# Tuning a nanobody against an archaeal RNA 2',3'-cyclic phosphodiesterase

A loop tyrosine, flanked by an aspartate and an arginine, is the landmark of this site on an archaeal RNA 2',3'-cyclic phosphodiesterase. The binder is a 113-residue nanobody. Every structure and binding effect described here is predicted by computation, not measured.

Target: MRLFIAVDVPEDICSYLLKIQSGLDPAVKKTGSFHMTLKFLGDAGEQTKDRVTESLEKIKAEQFELELSELGAFPGRDYIRVIWIGTKENPILMKLQKDIENALESFGFKKELDFHPHLTLARVQTKMDFPDIKIENKKFKVDRFILYQSILKPGGPEYIKLKEIRLWPAAHK

Starting nanobody: DVQLQASGGGSVQAGGSLRLSCVASQNLSINFAIGWYRQVPGSQRERVALIFLKDTDYAGSVEGRFTISRDNAKNSIYLQMNNLKPEDSAVYYCRAQRFRDYWGQGTQVTVSS

A model of the two together, with the target as the first chain:
């Protein structure tokens, strides 16, 4: 089974992202769902999935708030294949991703090089110019991360939540 | 940190072939775009070839003569250059890009008439 670890996007942010997608070139292939991937694991058996789940459950990280930033492109604005929206720098998110890497180190998964938080909006098959769309500074709370299974279907990938790991309430000042 | 080591340059007569290699110090994910660029002194670097996922892109001047490939098992990127012309003479740089750019040190290709 193909596994990955991600943060979900709340419904009000999903509605905003759908609005942004509707402003993109009609030729792009829009994503059907939104999530922020923290780590791809690739193919794994049931025993490995169970051991990964146990390791992830030991992670203790605080809840945090993310703020949407600007549109971007992979691999770059000079050659566009993926259009994404970023988030403003968040040290708690970066630490969470590093904690996930450390917790799974013994499993031999590839480390994420250049981890950069983003939400994929569309895939691009033809040459296009970078869209001129301004992003509102929308914010959302992250209170959990999820172990997902990705299943390839004729209409595109389907995602199944295997486990939700709750983050700790943030310390109040 | 990722380091790229380029090799395979040299001198060849027009019509000849060379294969450039670039080895990454770490295993790059398929989400990195891998490219070859070239530069003649006093000019800007130009993109020669790029591979991202299964898509490839070539400069018009090299299309049909050059082939980019990657071997993820060997952390290696290749540029097969066939039917070389004197105007292909340049320093060739490999590039791995996602959010940051990683560049190789370059390898000289010289094509004599």
């Amino acid at each position: 089974m193909r596994l990955f670890i991600a943060v979900d996007v709340p419904e009000d942010i999903c509605s905003y992202l759908l609005k942004i997608q509707s402003g993109l070139d009609p030729a792009v292939k829009k994503t059907g769902s939104f999530h922020m991937t923290l780590k791809f694991l690739g193919d794994a058996g049931e025993q490995t999935k169970d051991r990964v789940t146990e390791s992830l459950e030991k992670i203790k990280a605080e809840q945090f708030e993310l703020e949407l930033s600007e549109l971007g492109a992979f691999p770059g604005r000079d050659y566009i294949r993926v259009i994404w929206i970023g988030t403003k720098e968040n040290p708690i998110l970066m630490k969470l991703q590093k904690d996930i890497e450390n917790a799974l180190e013994s499993f031999g998964f590839k480390k994420e090089l250049d981890f950069h938080p983003h939400l994929t909006l569309a895939r691009v098959q033809t040459k296009m110019d970078f869209p001129d769309i301004k992003i509102e500074n929308k914010k959302f709370k992250v209170d959990r991360f999820i172990l997902y299974q990705s299943i390839l279907k004729p209409g595109g990938p389907e995602y199944i939540k295997l486990k939700e790991i709750r983050l700790w309430p943030a310390a109040h000042k | 940190d990722v380091q790229l080591q380029a090799s395979g340059g040299g001198s060849v007569q027009a019509g000849g072939s060379l294969r450039l290699s670039c080895v990454a110090s770490q295993n790059l994910s398929i989400n990195f775009a891998i490219g070859w660029y070239r530069q003649v002194p006093g000019s800007q670097r130009e993109r020669v070839a790029l591979i991202f996922l299964k898509d490839t892109d070539y400069a018009g001047s090299v299309e049909g003569r050059f082939t980019i490939s990657r071997d993820n098992a060997k952390n290696s990127i290749y540029l097969q250059m066939n039917n070389l012309k004197p105007e292909d003479s340049a320093v060739y740089y490999c590039r791995a890009q996602r959010f940051r750019d990683y560049w190789g040190q370059g390898t000289q290709v010289t094509v004599s008439s």

Numbering is sequential along each chain, with no antibody scheme. Initially, the nanobody's CDR2 and nearby framework face target P75, D78, Y79 and R81, while CDR3 meets target F74, W84 and H116. Replacements are always in the binder.

## Candidate 1: F52→I + R98→E + F99→V

In CDR2, F52 rests against target P75, R81 and V82. In CDR3, R98 leans on target F74, and F99 contacts F74, W84, H116 and H118. With these replacements, the binder is predicted to bind less readily.

No reliable pose emerges. Losing both aromatic rings probably costs packing, though the charge reversal may also matter. The starting design remains the running best.

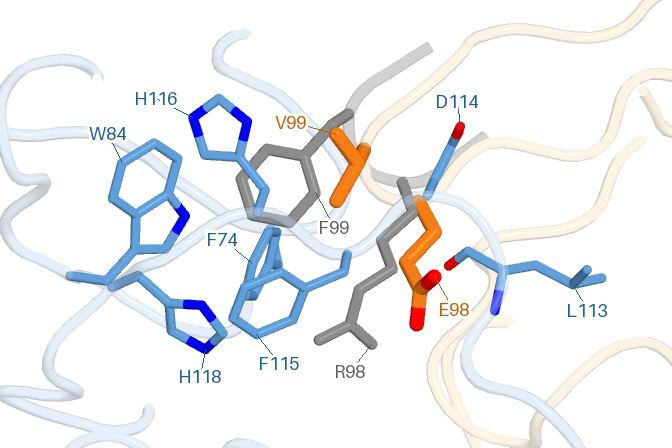
F99→V and R98→E, overlaid on the earlier pose near target F74, W84 and H116, with old side chains gray, new ones orange and target residues blue. Dashes in these pictures mark polar contacts in a single prediction; some don't hold up in repeat predictions, and the text doesn't count them.

## Candidate 2: F52→W + D55→E

Both positions face target R81 from CDR2: F52 packs against it, and D55 forms a salt bridge. The pair appears beneficial to predicted binding and becomes the running best.

W52 keeps target P75 and R81 but leaves V82. E55 retains the salt bridge, packs against R81 and hydrogen-bonds to target Y79, perhaps thanks to its extra reach. Framework Y37 and R47 also gain hydrogen bonds to target D78. Either replacement could be responsible for the improvement.

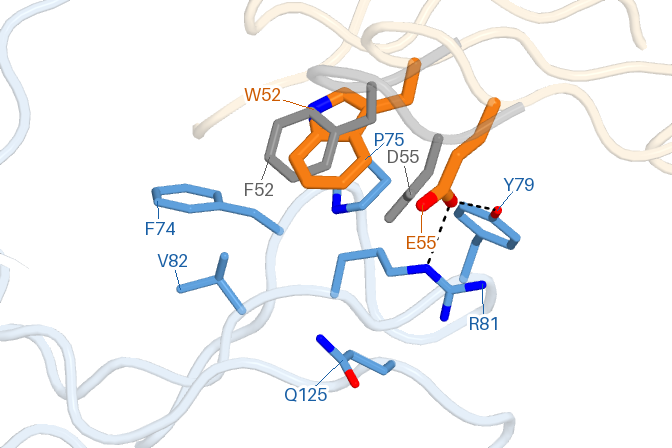
F52→W and D55→E beside target P75, Y79 and R81.

## Candidate 3: F32→E + W52→M + E55→Y

F32 in CDR1 grazes target D114, W52 covers P75 and R81, and E55 links Y79 and R81. Predicted binding places this candidate far below the running best.

The model finds no convincing placement. Target R81 would lose both a flat ring and an acidic partner, while E32 might bring negative charge toward D114.

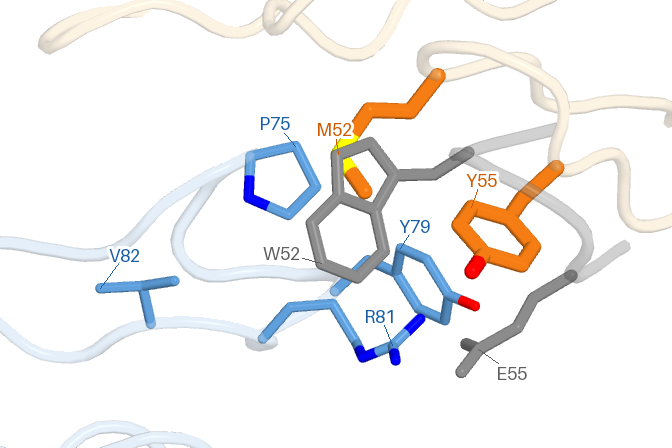
W52→M and E55→Y near target P75, Y79 and R81.

## Candidate 4: L50→K + E55→D + F99→L

L50 in CDR2 packs against target Y79, E55 bonds to Y79 and R81, and F99 sits among the target's aromatic rings. These replacements, placed in the running best, shift predicted binding very unfavorably.

The pose is uncertain. Aspartate at 55 is compatible with the starting pose, so I suspect the charged lysine at a packing position, or the missing ring at 99.

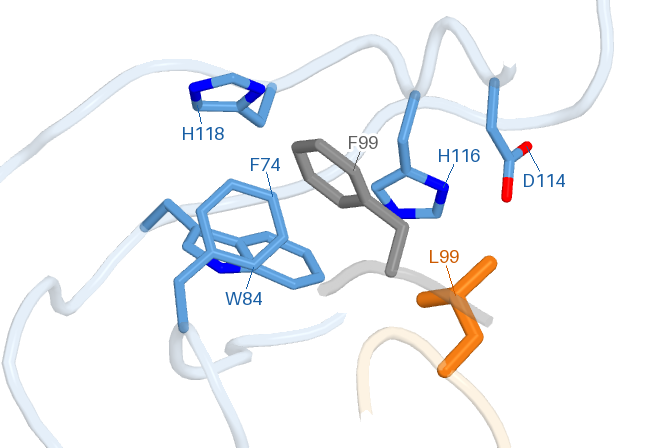
F99→L near target F74, W84 and H116.

## Candidate 5: N27→K + R95→Y

N27 in CDR1 only brushes target L113, and R95 in CDR3 makes marginal contact with target D78. The predicted effect on binding is strongly negative.

No dependable pose remains, which such light contacts do not explain. R95 may offset the charge of D78 or support CDR3's shape.

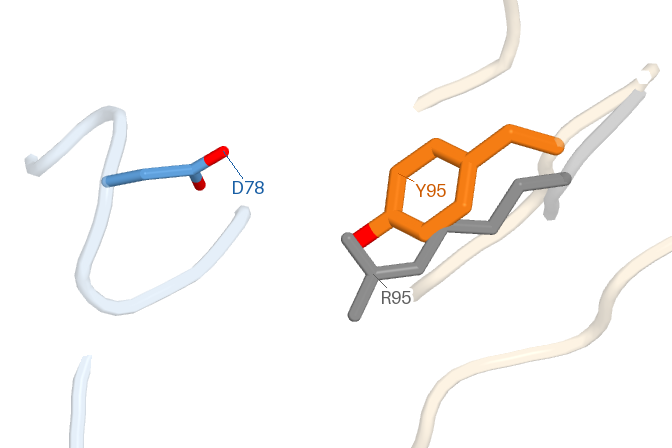
R95→Y near target D78.

## Candidate 6: E55→G + R98→F + F99→Q

E55 pairs with target R81 and Y79. R98 rests on target F74 and now forms a salt bridge with E112, while F99 packs against F74, W84, H116 and H118. Put simply, these replacements should make the binder stick much less tightly, according to the prediction.

The complex has no trustworthy arrangement. Removing both charge pairs while making position 99 polar plausibly weakens both sides of the interface.

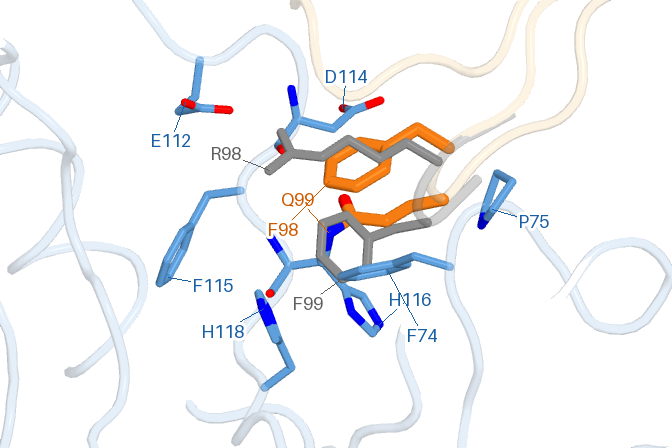
F99→Q and R98→F near target F74, E112 and H116.

## Candidate 7: W52→Y + F99→P + D101→E

W52 contacts target P75 and R81, F99 occupies the aromatic patch around target F74, and D101 in CDR3 has no lasting target contact. So modified, the binder is predicted to bind much more readily, and all three replacements enter the running best.

Y52 adds target Y79 to its contacts. P99 keeps F74, W84 and H116 but releases H118, and E101 stays off the target. Binder F32 now packs against target L113, and binder Y102 hydrogen-bonds to D114. Meanwhile, Q97 loses its hydrogen bond to the target P75 backbone, and R98 its salt bridge.

Proline restricts the backbone and may hold CDR3 in a suitable shape, but its contribution is not isolated.

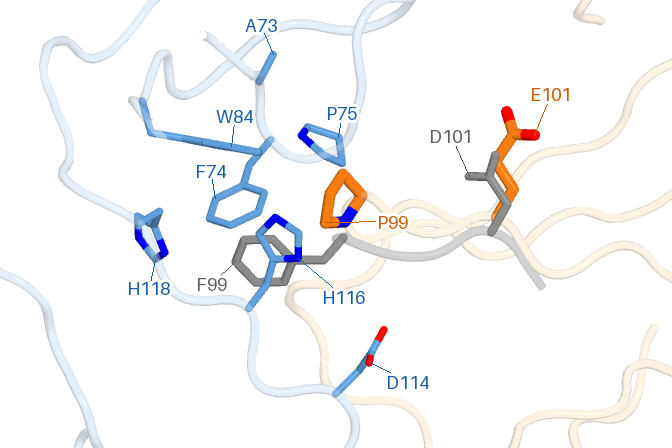
F99→P and D101→E, with target F74, W84 and H116.

## Candidate 8: K54→E + P99→F

K54 in CDR2 makes no steady target contact, while P99 nestles against target F74, W84 and H116. The pair appears highly detrimental to predicted binding.

E54 also stays clear. F99 reaches target H118 and D114, bonding to the latter through backbone, and the earlier Q97 and R98 interactions return, along with a backbone bond from R100 to D114. However, Y37 and R47 lose their hydrogen bonds to target D78, and Y102 its bond to D114. The larger ring may gain local contact at the expense of overall seating.

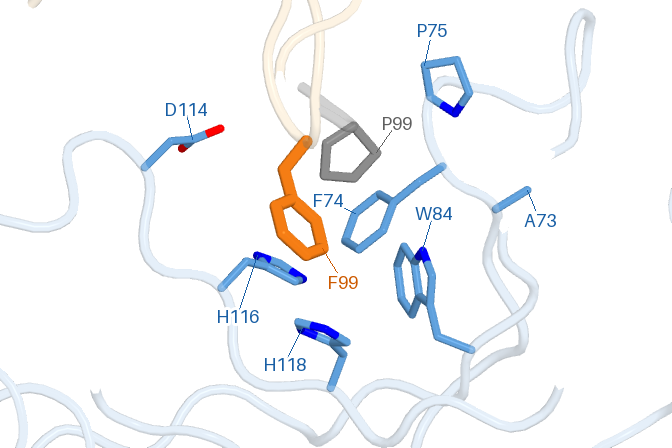
P99→F among target F74, W84, H116 and H118.

## Candidate 9: L50→N + P99→M

L50 lies against target Y79, and P99 against F74, W84 and H116. In predicted binding, the pair ranks well below the running best.

No clear pose is found. Polar asparagine may suit the tyrosine's face poorly, and flexible methionine lacks proline's backbone restraint.

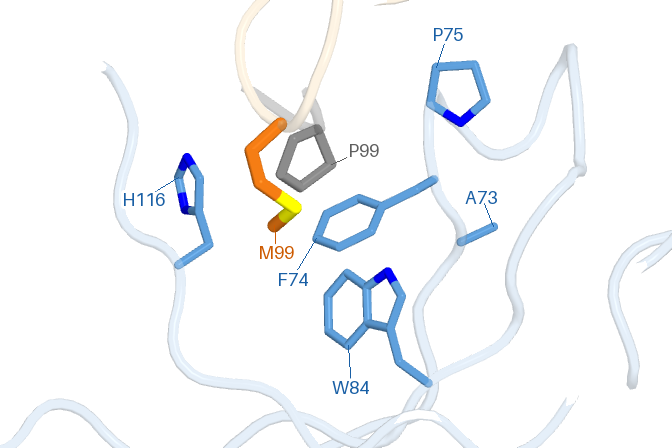
P99→M near target F74, W84 and H116.

## Candidate 10: L50→A + P99→V

The same contacts are in play: L50 with target Y79, and P99 with the aromatic patch. Introduced into the running best, these replacements shift modelled binding sharply for the worse.

The pose is again unresolved. Both new residues are nonpolar, so hydrophobicity alone seems insufficient, and size or backbone shape probably matters too.

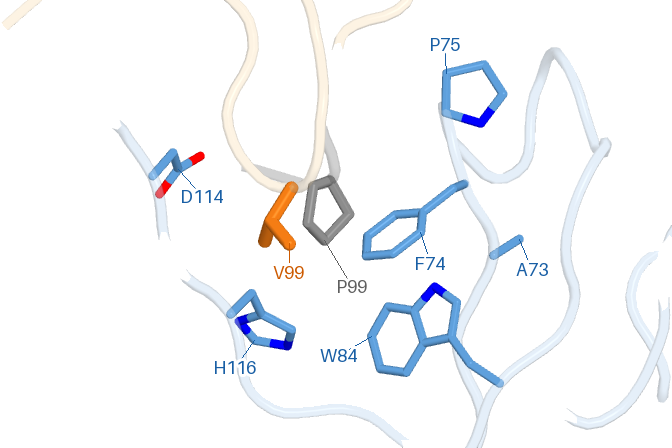
P99→V near target F74, W84 and H116.

## Candidate 11: Q97→E + R98→K

In CDR3, Q97 packs against target P75 and R98 against F74. The computed effect on binding is markedly negative.

E97 keeps P75 but puts a negative charge close to target D78. K98 forms a salt bridge with target E112 but leaves F74. Repulsion and lost packing likely outweigh the new charge pair.

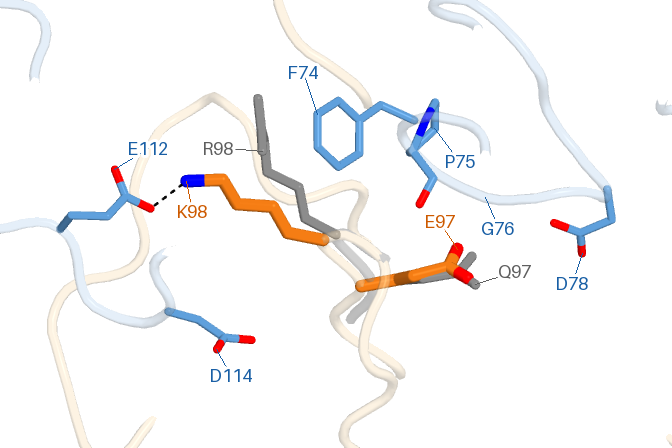
R98→K and Q97→E near target F74, P75, D78 and E112.

## Candidate 12: R98→H + P99→I + R100→L

R98 and P99 share target F74, P99 also meets W84 and H116, and neighboring R100 skims D114. In short, the binder is expected to stick far less tightly.

H98 and I99 keep F74 and both hydrogen-bond to target D114, I99 through backbone. L100 remains peripheral. Yet position 99 loses W84, and Y102 loses its bond to D114, suggesting that the loop settles less well.

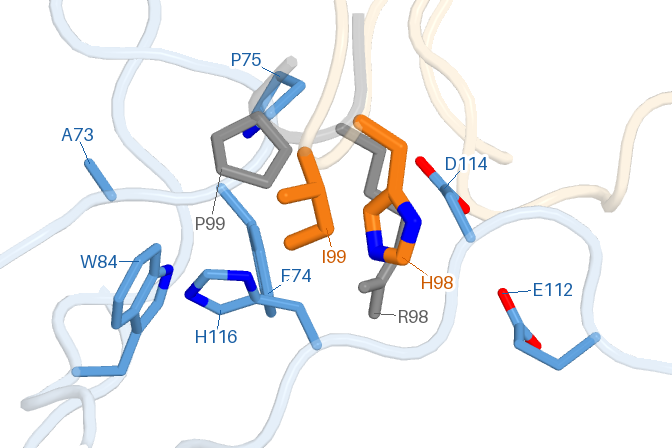
P99→I and R98→H beside target F74, W84 and D114.

## Candidate 13: E55→D + D57→K

E55 hydrogen-bonds to target Y79 and pairs with R81, while D57, also in CDR2, packs against Y79. Carrying this pair, the binder is predicted to bind less readily.

Both Y79 contacts survive, but the R81 salt bridge disappears. Aspartate makes that bridge in the starting design, so length alone cannot explain it. The altered surroundings, including the new positive charge at 57, may contribute.

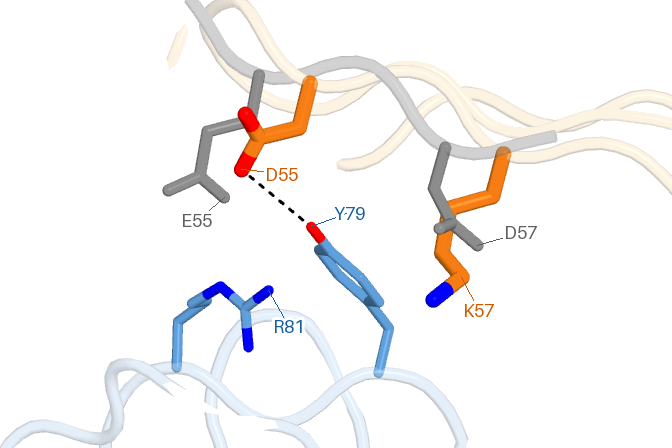
E55→D and D57→K beside target Y79 and R81.

## Candidate 14: L28→F + L50→M + Y52→N + R98→V

L28 in CDR1 lightly touches target L113. L50 packs against target Y79, Y52 against P75, Y79 and R81, and R98 against F74. The set appears severely detrimental to modelled binding.

No credible pose results. Losing the broad ring at 52 is a plausible cause, though any of the replacements could contribute.

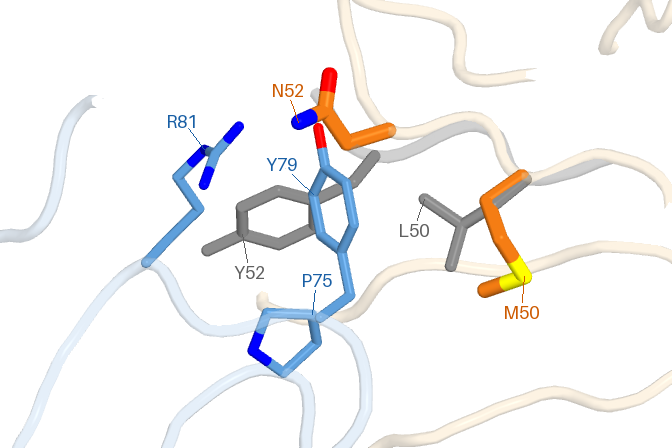
Y52→N and L50→M, overlaid on the earlier pose near target P75, Y79 and R81.

## Candidate 15: L28→N + Y52→H + P99→Q

L28 sits at the edge of target L113, Y52 spans P75, Y79 and R81, and P99 meets the aromatic patch. The prediction puts this candidate far beneath the running best.

Its placement is uncertain. Histidine offers a smaller, more polar ring, and glutamine gives up proline's rigidity, so both central contacts may suffer.

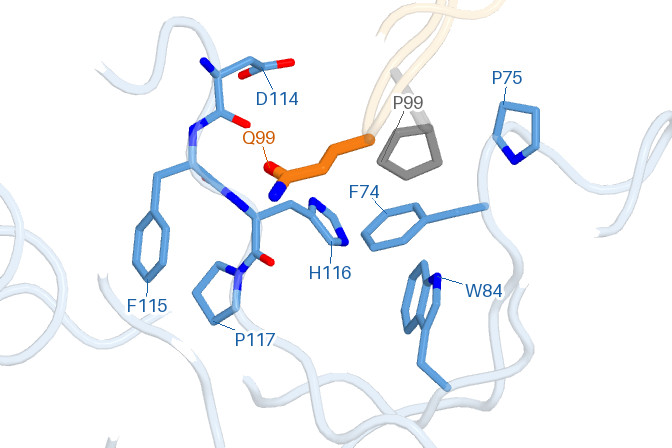
P99→Q, overlaid on the earlier pose near target F74, W84 and H116.

## Candidate 16: L28→F + I30→R + L53→K + K54→E

L28 grazes target L113. I30 in CDR1, and L53 and K54 in CDR2, have no persistent target contact. Added to the running best, these replacements shift predicted binding favorably, and all are kept.

F28 now packs against L113, a natural nonpolar match, while the other three stay off the target. That packing may explain the gain, but indirect charge effects are possible. L28→F and K54→E also occur in candidates 14 and 8, respectively, so a losing combination need not condemn each member.

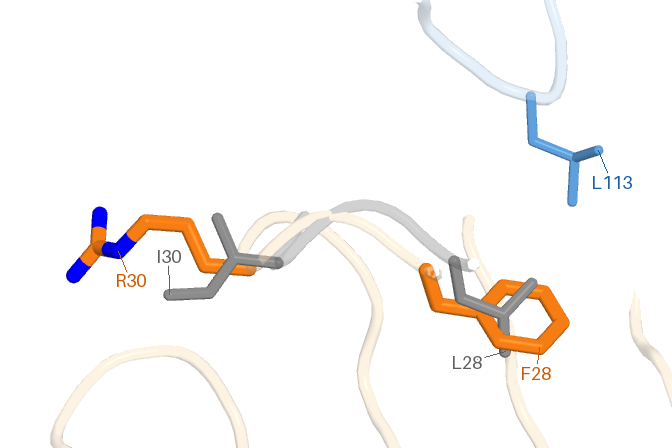
L28→F and I30→R, with target L113.

## What this target wants from a binder

Candidate 16 is the best overall, with a confidently modelled interface and far better predicted binding than the start. It carries L28→F + I30→R + F52→Y + L53→K + K54→E + D55→E + F99→P + D101→E.

Final nanobody: DVQLQASGGGSVQAGGSLRLSCVASQNFSRNFAIGWYRQVPGSQRERVALIYKEETDYAGSVEGRFTISRDNAKNSIYLQMNNLKPEDSAVYYCRAQRPREYWGQGTQVTVSS

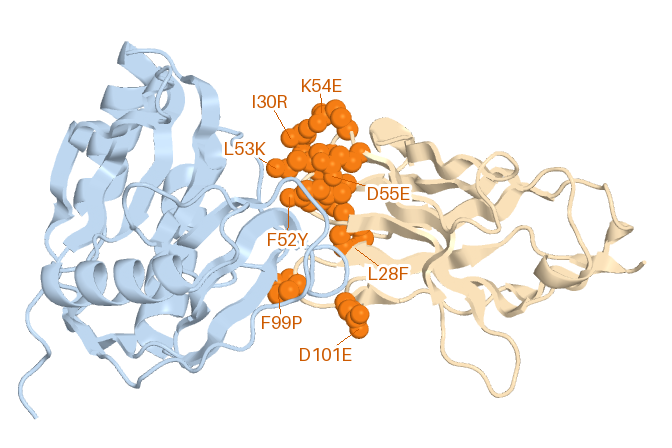
The final complex, with the target pale blue, the binder pale orange and side chains that differ from the start as orange spheres.

Around target P75, Y79 and R81, the predictions favor a large aromatic at binder position 52, with tyrosine in the best design. They also favor leucine at 50 and an acid at 55 that pairs with R81. Target D78 takes hydrogen bonds from binder Y37 and R47, and salt bridges from R47 and R95.

At target F74, W84 and H116, the favored arrangement is compact, rigid P99, with R98 against F74 and neutral Q97 against P75. At the edge, binder V2, F28, F32 and Y102 pack around target L113, while S29 and Y102 hydrogen-bond to E112 and D114, respectively.

The predictions argue against placing an acid near target D78, shrinking the ring at 52, or giving up L50, R98 or P99, and extra bonds to D114 do not compensate for a disturbed fit. Since every candidate combines replacements, these single-position preferences remain inferences.